The most distinctive residue of this site was the methionine at the very start of the target, a bacterial tRNA-binding protein. It nestled among side chains from the strands and second helix of a 94-residue minibinder.

Target sequence: MKYAPIKNLIAFSDVEKLDVRVGVITAVSDVKKSNTLMKITVDFGEHGRSIFSGIKQERENPYEIEGKQALFVVNLPEQKMAGEISQGMLFDIGYAGKLVPF

Starting binder: GLSGELARAVGDDFVARFTFRSEEVSFPFNVIVRGRRIIDVVAIYPADSDADDVADEIWDRLVGVEVESPDDAERLLEEAVEAALRRWRARRRQ

Backbone model:
């Protein structure tokens, strides 16, 4: 099995289709049937969402990100993972206990 | 069928992303391996799908299983998906 190749080039107008917003992480919860997913409750000001992300193993204490801000894609169809509905996608919030500004 | 690519590999640890496609369904899976052992299989499927039992069965079959390589993980995943879909299809006929 090989590393994924770089995908085909896209136009900037394709990037502009993503609705990316800053959200505040208000709660982080464990996911029953996953060793890698955490449920992230996110406040966007006018509404909140539950977003699932594979960040459990990125740092010693996955709950330390509560209160932090990050960038999220909010215009994706709702999807299930581990039996739960995810309402968006976290881009990234760092690895090994260090948060990376976005 | 099943197709897959490595997202990350360091030593015995890797993350492989697979997509299973059939006439009925198309599901991406992330298979996460630490220390030559599958620690998680994350299926991502539409919110209105009745695929929860399929995803749970694949998780139950694979988590904890030792693997020698990403190709070994691909083979195991393909076998698990085919078995789970066979059972899912049989339930829908009855």
């Amino acid at each position: 099995m090989k590393y994924a190749p770089i995908k085909n080039l896209i136009a900037f107008s394709d990037v502009e289709k993503l609705d990316v917003r800053v959200g505040v992480i208000t709660a982080v919860s464990d996911v029953k049937k996953s060793n890698t997913l955490m449920k992230i409750t996110v406040d966007f000001g006018e509404h909140g969402r539950s977003i699932f992300s594979g960040i459990k193993q990125e740092r010693e204490n996955p709950y330390e990100i509560e209160g932090k801000q990050a960038l999220f894609v909010v215009n994706l169809p709702e999807q299930k993972m581990a039996g739960e509905i995810s309402q968006g996608m976290l881009f990234d919030i760092g690895y090994a206990g260090k948060l990376v500004p976005f | 069928g099943l197709s897959g690519e490595l997202a990350r590999a360091v030593g015995d640890d890797f993350v492989a992303r697979f997509t299973f496609r059939s006439e009925e369904v198309s599901f991406p899976f992330n298979v996460i391996v630490r220390g030559r052992r599958i620690i998680d299989v994350v299926a991502i499927y539409p919110a209105d799908s009745d695929a929860d039992d399929v995803a749970d069965e694949i998780w139950d079959r694979l988590v904890g299983v030792e693997v020698e390589s990403p190709d070994d993980a691909e083979r195991l995943l393909e076998e698990a998906v085919e078995a789970a879909l066979r059972r899912w299809r049989a339930r829908r006929r009855q």

The binder's first strand paired with the target's N-terminal stretch, Met1 to Ala4. Its fourth strand ran from the target's Lys33 to Leu37 loop across to a target strand carrying Gln79, Lys80 and Met81. All the structures and shifts in binding described here came from computation, with nothing measured at the bench. Each round applied a set of swaps to the current lead, meaning the best binder so far, and was judged against it.

## Round 1: positions 40, 60 and 70

Asp40Met/Asp60Val/Pro70Ala came out far behind in the prediction. The binder's Asp40, on strand 4, had hydrogen-bonded to target Ser34 and Thr36 and to the backbone of Asn35 and Thr36. On the helices, Asp60 had formed a salt bridge with target Lys33, and Pro70 had rested against target Met1. Methionine and valine cannot reproduce those polar bonds, which may be why the variant could not be placed reliably on the target.

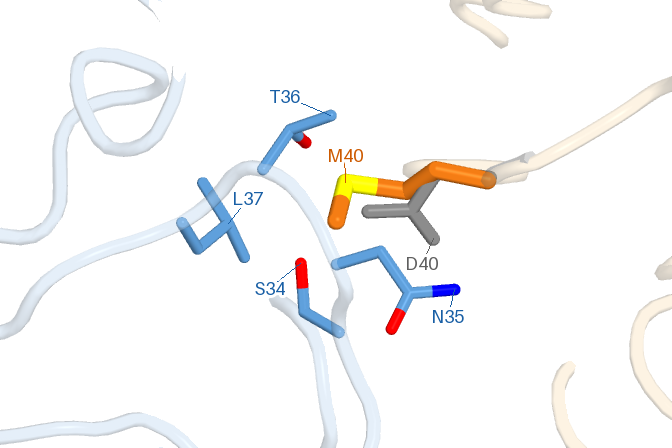
Asp40Met laid onto the earlier pose, with the old side chain gray, the new one orange and target Ser34 to Leu37 blue. Here and below, any dashes link polar atoms that lie close in one sampled model; the text follows the consensus of the predictions, so the two can differ.

## Round 2: positions 40, 45 and 70

With Asp40Asn/Tyr45Arg/Pro70Lys, the modelled interaction got much weaker, and no dependable complex emerged. Asparagine kept the shape of Asp40 but removed its charge. Arginine replaced a strand 4 tyrosine that had lain against target Lys80, and lysine replaced the proline beside target Met1. Any of these could have contributed.

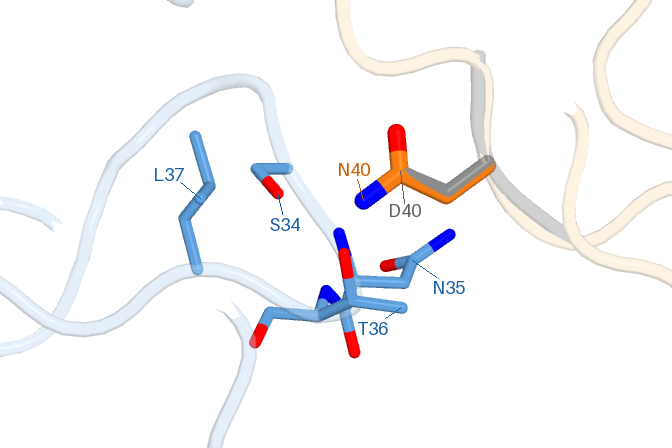
Asp40Asn overlaid on the earlier pose, beside target Ser34 to Leu37.

## Round 3: positions 32 and 40

Ile32Leu/Asp40Thr was far less likely to bind, by the model. Both Ile32, on binder strand 3, and Asp40 had touched target Thr36, and the variant's placement was uncertain. Leucine is a mild substitute for isoleucine, so the likelier cause was threonine, whose neutral hydroxyl is a poor stand-in for a carboxylate.

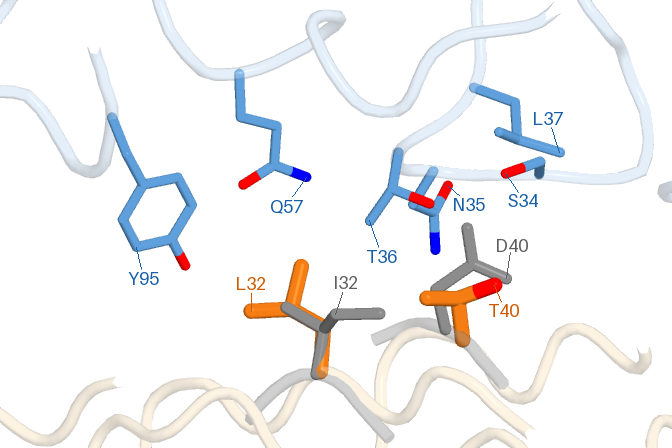
Asp40Thr and Ile32Leu with target Ser34 to Leu37, Gln57 and Tyr95.

## Round 4: positions 5, 8 and 9

Glu5Tyr/Arg8Gln/Ala9Tyr finished about level in the prediction and was not kept. Along binder strand 1, Gln8 gained packing against target Phe102, while Tyr9 leaned on target Lys2 in place of the old backbone bond to Tyr3. Position 5 lost touch with target Ala4, and binder Leu6 gave up its Tyr3 packing and its backbone bond to Ala4. Gains and losses apparently cancelled.

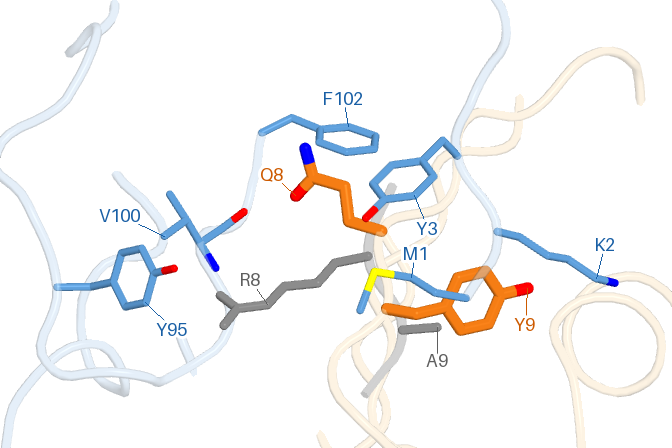
Arg8Gln and Ala9Tyr with target Met1 to Tyr3, Tyr95, Val100 and Phe102.

## Round 5: positions 40, 42 and 70

Asp40Asn/Val42His/Pro70Leu was predicted to be very harmful, leaving no trustworthy binding geometry. Besides neutralizing position 40 and changing the proline next to target Met1, it put a larger, polar histidine where binder Val42 had met target Leu37. Disturbing both polar and hydrophobic contacts with one loop could explain the drop.

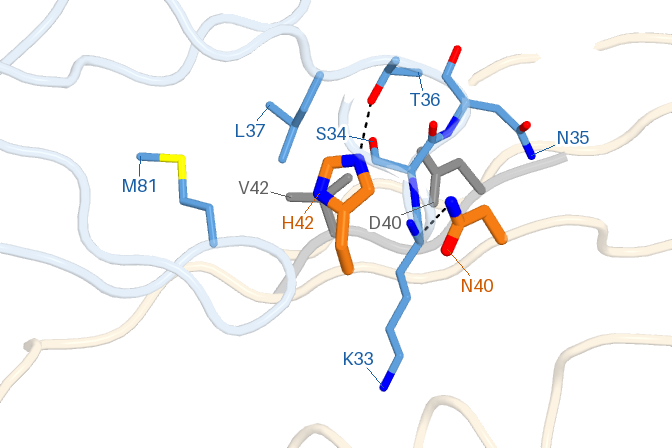
Asp40Asn and Val42His with target Lys33 to Leu37 and Met81.

## Round 6: positions 8 and 40

The model put Arg8Ile/Asp40Ser far behind and could not settle on a complex. Binder Arg8 had only grazed target Tyr3 and Tyr95, so suspicion fell mainly on position 40. Serine can hydrogen-bond, but it is shorter than aspartate and uncharged, and probably could not hold the target loop in the same way.

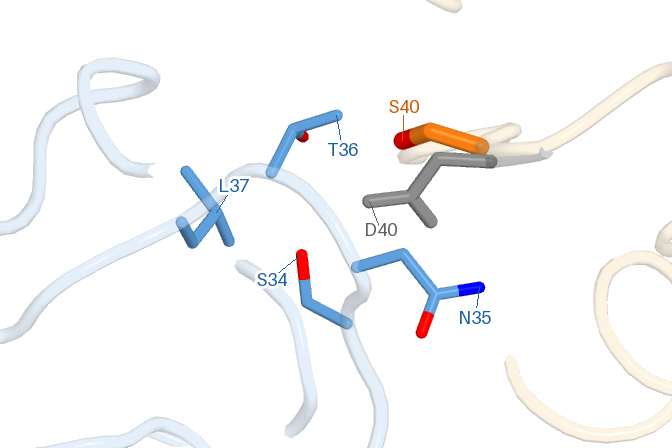
Asp40Ser superimposed on the earlier pose, near target Ser34 to Leu37.

## Round 7: positions 8, 45 and 47

Arg8Lys/Tyr45Arg/Ala47Leu made the modelled interaction weaker. Binder Lys8 stayed peripheral, and Leu47, in a loop, extended its packing from target Glu78 to Gln79 and Ile85. Binder Ser49 also gained a backbone hydrogen bond to target Lys80. Arg45 preserved the backbone pairing and packing with that lysine but brought a positive charge close to it, and the repulsion may have outweighed the added contacts.

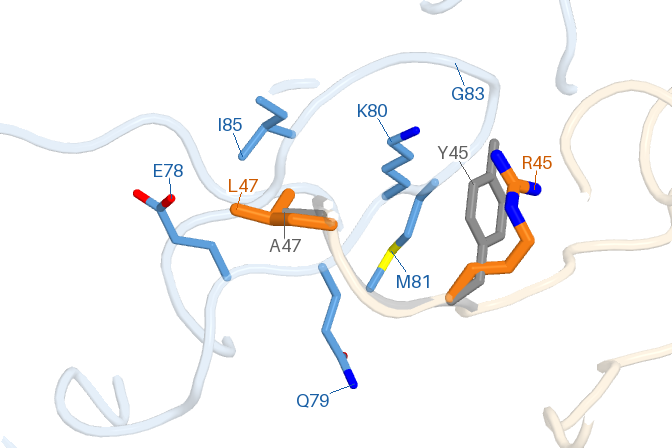
Ala47Leu and Tyr45Arg with target Glu78 to Met81, Gly83 and Ile85.

## Round 8: positions 5 and 43

By the model, Glu5Asp/Ala43Asp was much less likely to bind. Binder Glu5 had packed against target Ala4, while Ala43, on strand 4, had just brushed target Lys80, Met81 and Ala82. Such light contacts did not explain the loss of a credible complex. Aspartate is a poor strand former, so it may have unsettled either binder strand.

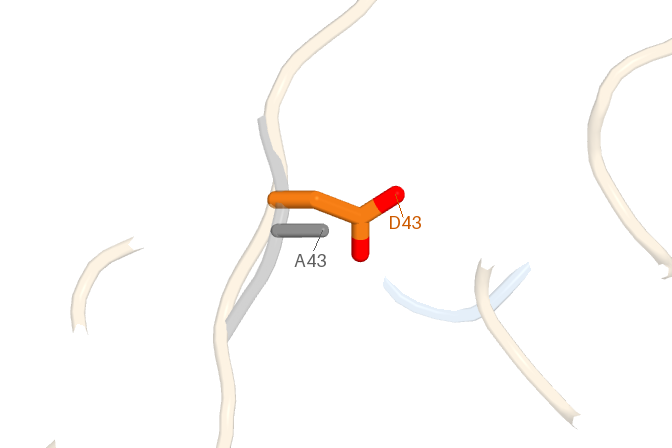
Ala43Asp, with no target residue near enough to be drawn.

## Round 9: positions 8 and 40

Arg8Val/Asp40Asn fell far behind in the prediction, without a reliable docking arrangement. Because binder Arg8 had made so little contact, this suggested that the charge at position 40 mattered. Asparagine trades an accepting oxygen for a donor group, a likely mismatch for the backbone amides of the target loop. An effect of the valine could not be excluded.

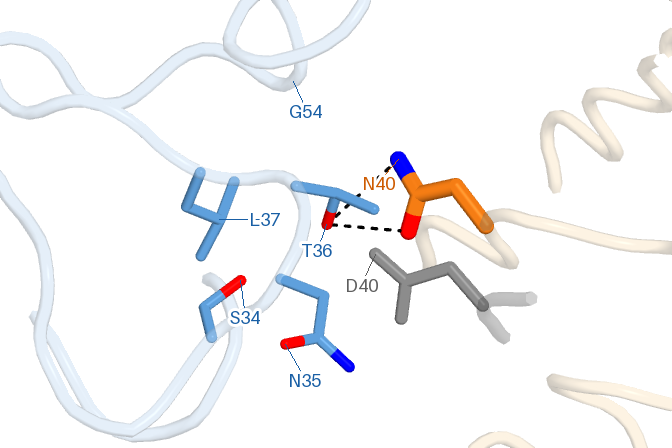
Asp40Asn with target Ser34 to Leu37 and Gly54.

## Round 10: positions 32 and 39

Ile32Thr/Ile39Ser was predicted to be harmless but no real help, so the current lead stayed. Binder Thr32 still lay against target Thr36. Ser39 lost its own packing there but kept the backbone bond to target Asn35, which binder Asp40 now also packed against. Neither isoleucine's hydrophobic bulk seemed essential beside this polar loop.

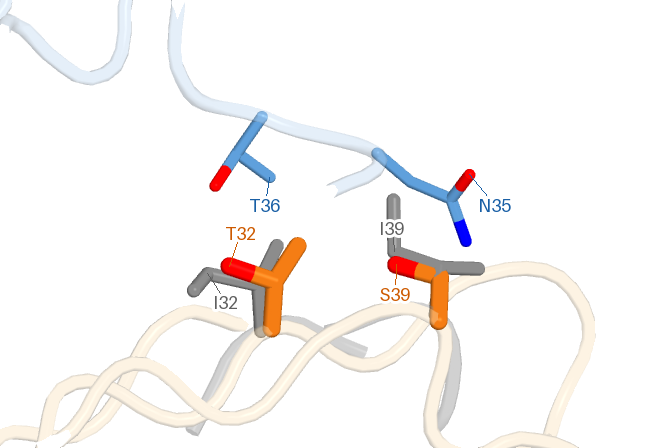
Ile39Ser and Ile32Thr with target Asn35 and Thr36.

## Round 11: positions 40 and 52

The modelled interaction weakened sharply with Asp40Ile/Asp52Ser, and the binder had no well-defined position. Isoleucine offered the target loop no side-chain hydrogen bonds. Serine on helix 1 removed the charge through which Asp52 had paired with target Lys80, so separate parts of the site were probably affected at once.

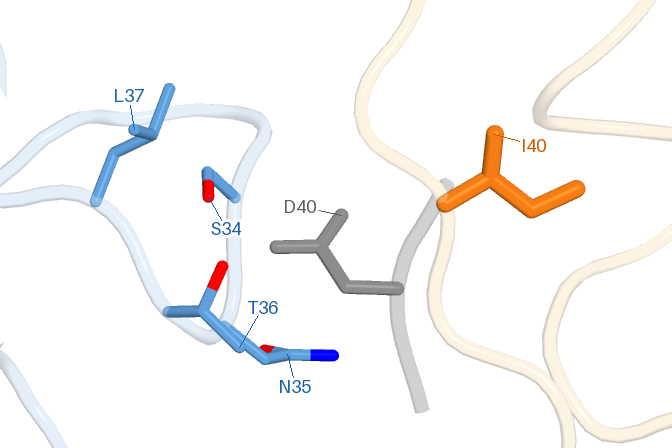
Asp40Ile laid onto the earlier pose, next to target Ser34 to Leu37.

## Round 12: positions 5 and 13

Glu5Val/Asp13Ser came out ahead in the prediction and became the current lead. Binder Val5 packed against target Ala4, as glutamate had, while position 13 on strand 2 made no lasting contact before or after. Valine favors strands and suits a small nonpolar neighbor, a plausible source of the gain, although the swaps were not tested separately.

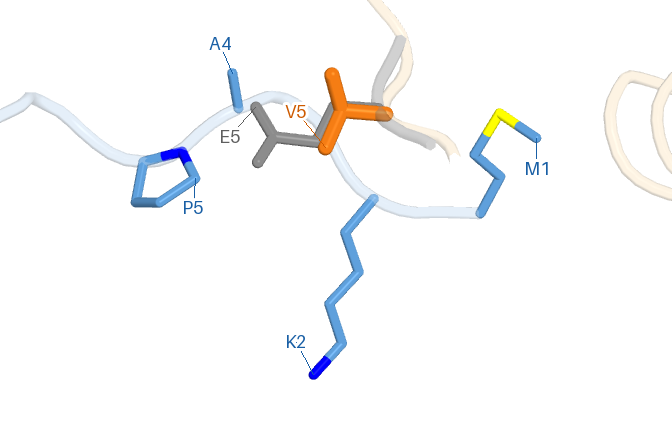
Glu5Val with target Met1, Lys2, Ala4 and Pro5.

## Round 13: positions 6, 34 and 52

Leu6Phe/Arg34Lys/Asp52Lys was predicted to be severely harmful and gave no convincing complex. Binder Leu6 had packed against target Met1 and Tyr3 while pairing its backbone with Lys2 and Ala4, and Arg34 on strand 3 had hydrogen-bonded to target Gln57. Phenylalanine might have crowded that pairing, and Lys34 might have missed the glutamine. Lys52 also reversed the charge facing target Lys80.

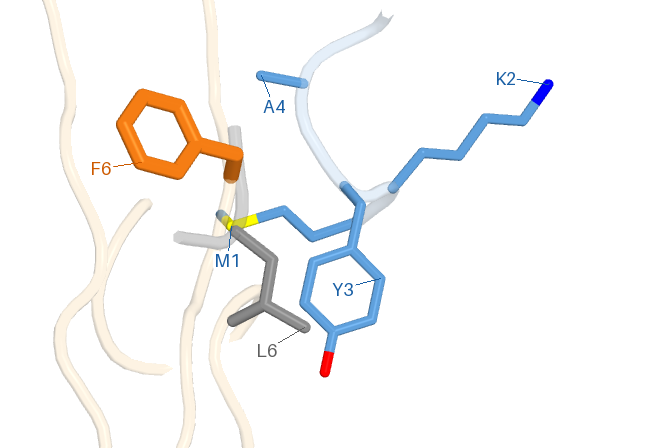
Leu6Phe overlaid on the earlier pose, with target Met1 to Ala4.

## Round 14: positions 7 and 71

Ala7Gly/Asp71Glu left the design less likely to bind, by the model. On binder helix 2, Asp71 had hydrogen-bonded to the backbone of target Met1, whereas the longer glutamate found no stable partner. Gly7 lost a faint contact with target Tyr3, and binder Ala9 lost its backbone bond to the same residue. Glycine's flexibility may have loosened strand 1.

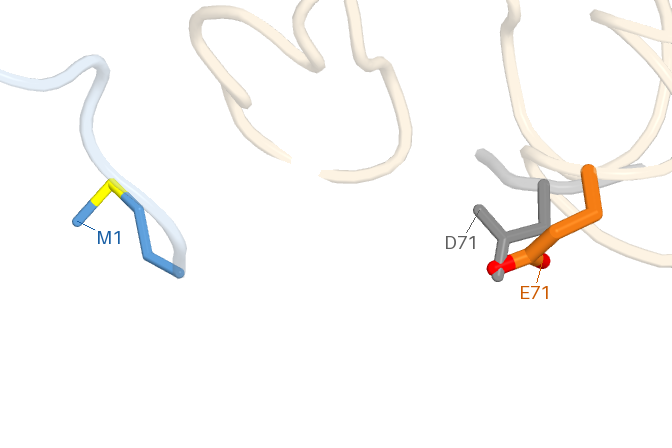
Asp71Glu with target Met1.

## Round 15: positions 22 and 44

With Ser22Asp/Ile44Thr, the modelled interaction got stronger, and both swaps were carried forward. Binder loop position 22 had no consistent target contact either way. Thr44 kept isoleucine's contact with target Gln79 but not with Met81. Nearby, binder Tyr45 gained a hydrogen bond to the backbone of target Gly83, and Ala47 lost its packing against target Ile85. The smaller, still strand-friendly threonine may have let strand 4 settle more favorably, though Asp22 could have contributed indirectly.

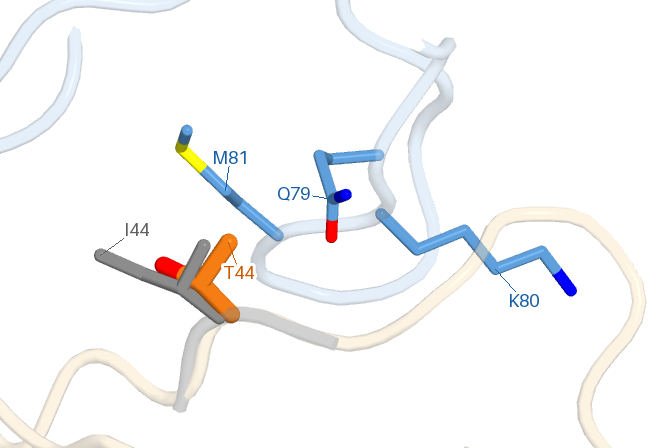
Ile44Thr with target Gln79, Lys80 and Met81.

## Round 16: positions 48 and 53

The prediction hardly moved for Asp48Glu/Asp53Ala, which was not adopted. Neither binder position, one in a loop and one on helix 1, engaged the target steadily before or after. Binder Ala16 picked up a contact with target Met1, with no evident benefit.

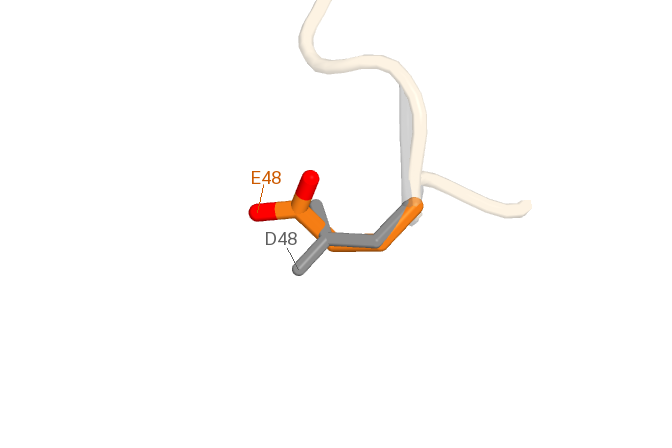
Asp48Glu, with no target residue within drawing range.

## Round 17: positions 23, 28 and 46

Glu23Arg/Pro28Arg/Pro46Ser was predicted to be helpful and became the current lead. On binder strand 3, Arg28 hydrogen-bonded to target Gln79, where proline had made no regular contact. Loop position 23 stayed out of the interface, and position 46 still only skimmed the target. Binder Ala16 gained packing against target Met1, and Ser49 a backbone bond to target Lys80. The arginine's reach could explain the gain, as could removing prolines from the strands.

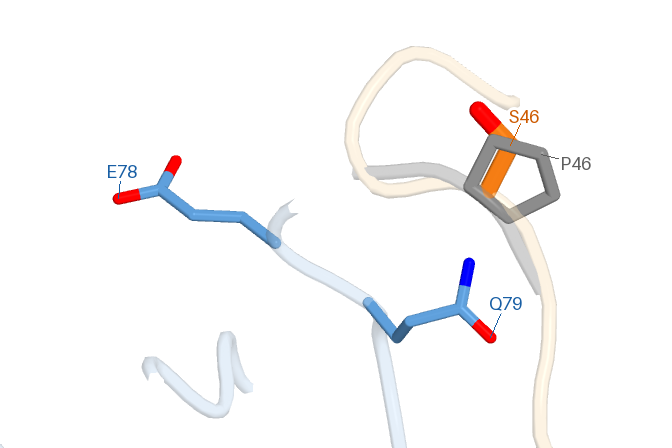
Pro46Ser with target Glu78 and Gln79.

## Round 18: positions 15, 34 and 43

Val15Ile/Arg34Gln/Ala43Lys landed far behind in the prediction, with no secure placement. Binder Val15, on strand 2, and Arg34 had both packed against target Phe102, and the arginine had also bonded to target Gln57. The swaps may have spoiled that patch, or lysine may have been too bulky where Ala43 approached the target strand.

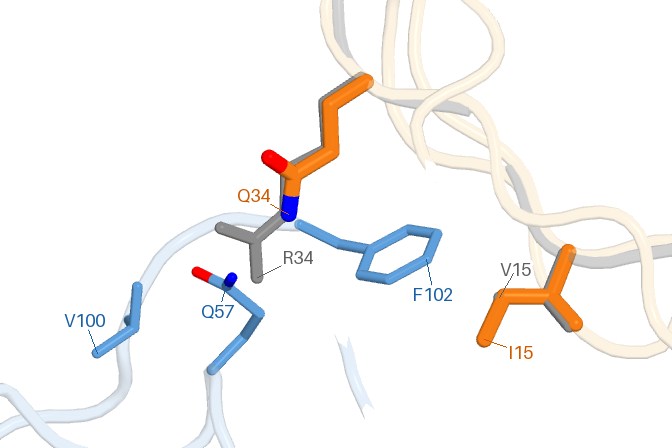
Arg34Gln and Val15Ile with target Gln57, Val100 and Phe102.

## The resulting design

The best design came from round 17. It carried Glu5Val/Asp13Ser/Ser22Asp/Glu23Arg/Pro28Arg/Ile44Thr/Pro46Ser and finished far ahead of the start in the prediction. In its confidently modelled interface, binder Ser13 touched target Phe102, and Thr44 reached target Met81 as well as Gln79.

Final binder: GLSGVLARAVGDSFVARFTFRDREVSFRFNVIVRGRRIIDVVATYSADSDADDVADEIWDRLVGVEVESPDDAERLLEEAVEAALRRWRARRRQ

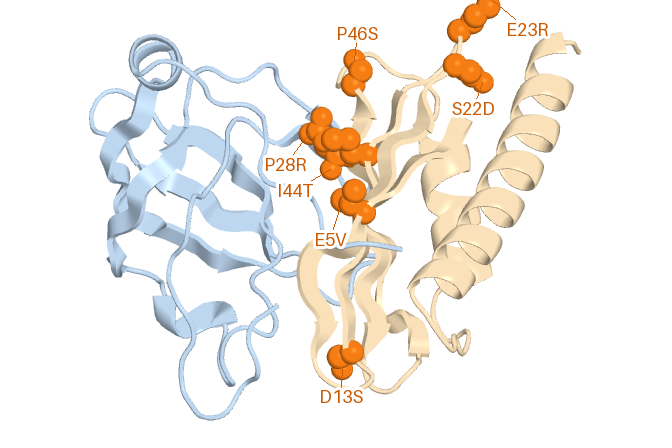
The whole final complex, with the target pale blue, the binder pale orange and side chains that differ from the start as orange spheres.

Most consistently, the predictions favored an aspartate at binder position 40, facing target Ser34 to Thr36. Every variant without it fell far behind, though each carried other swaps too. They also favored backbone pairing through binder Leu6 and Tyr45, nonpolar packing around target Met1, Leu37 and Phe102, and an arginine at 34 beside target Gln57. Aspartates remained at binder positions 52, 60 and 71, meeting target Lys80, Lys33 and the Met1 backbone respectively.

The predicted gains came in combinations that included valine at binder position 5, threonine at 44 and a long hydrogen-bond donor at 28, while 32 and 39 tolerated small polar side chains. Besides replacing Asp40, the grouped results argued against positive charge close to target Lys80, charged residues at binder position 43, and swaps that might crowd or loosen the hold on the target's N-terminus.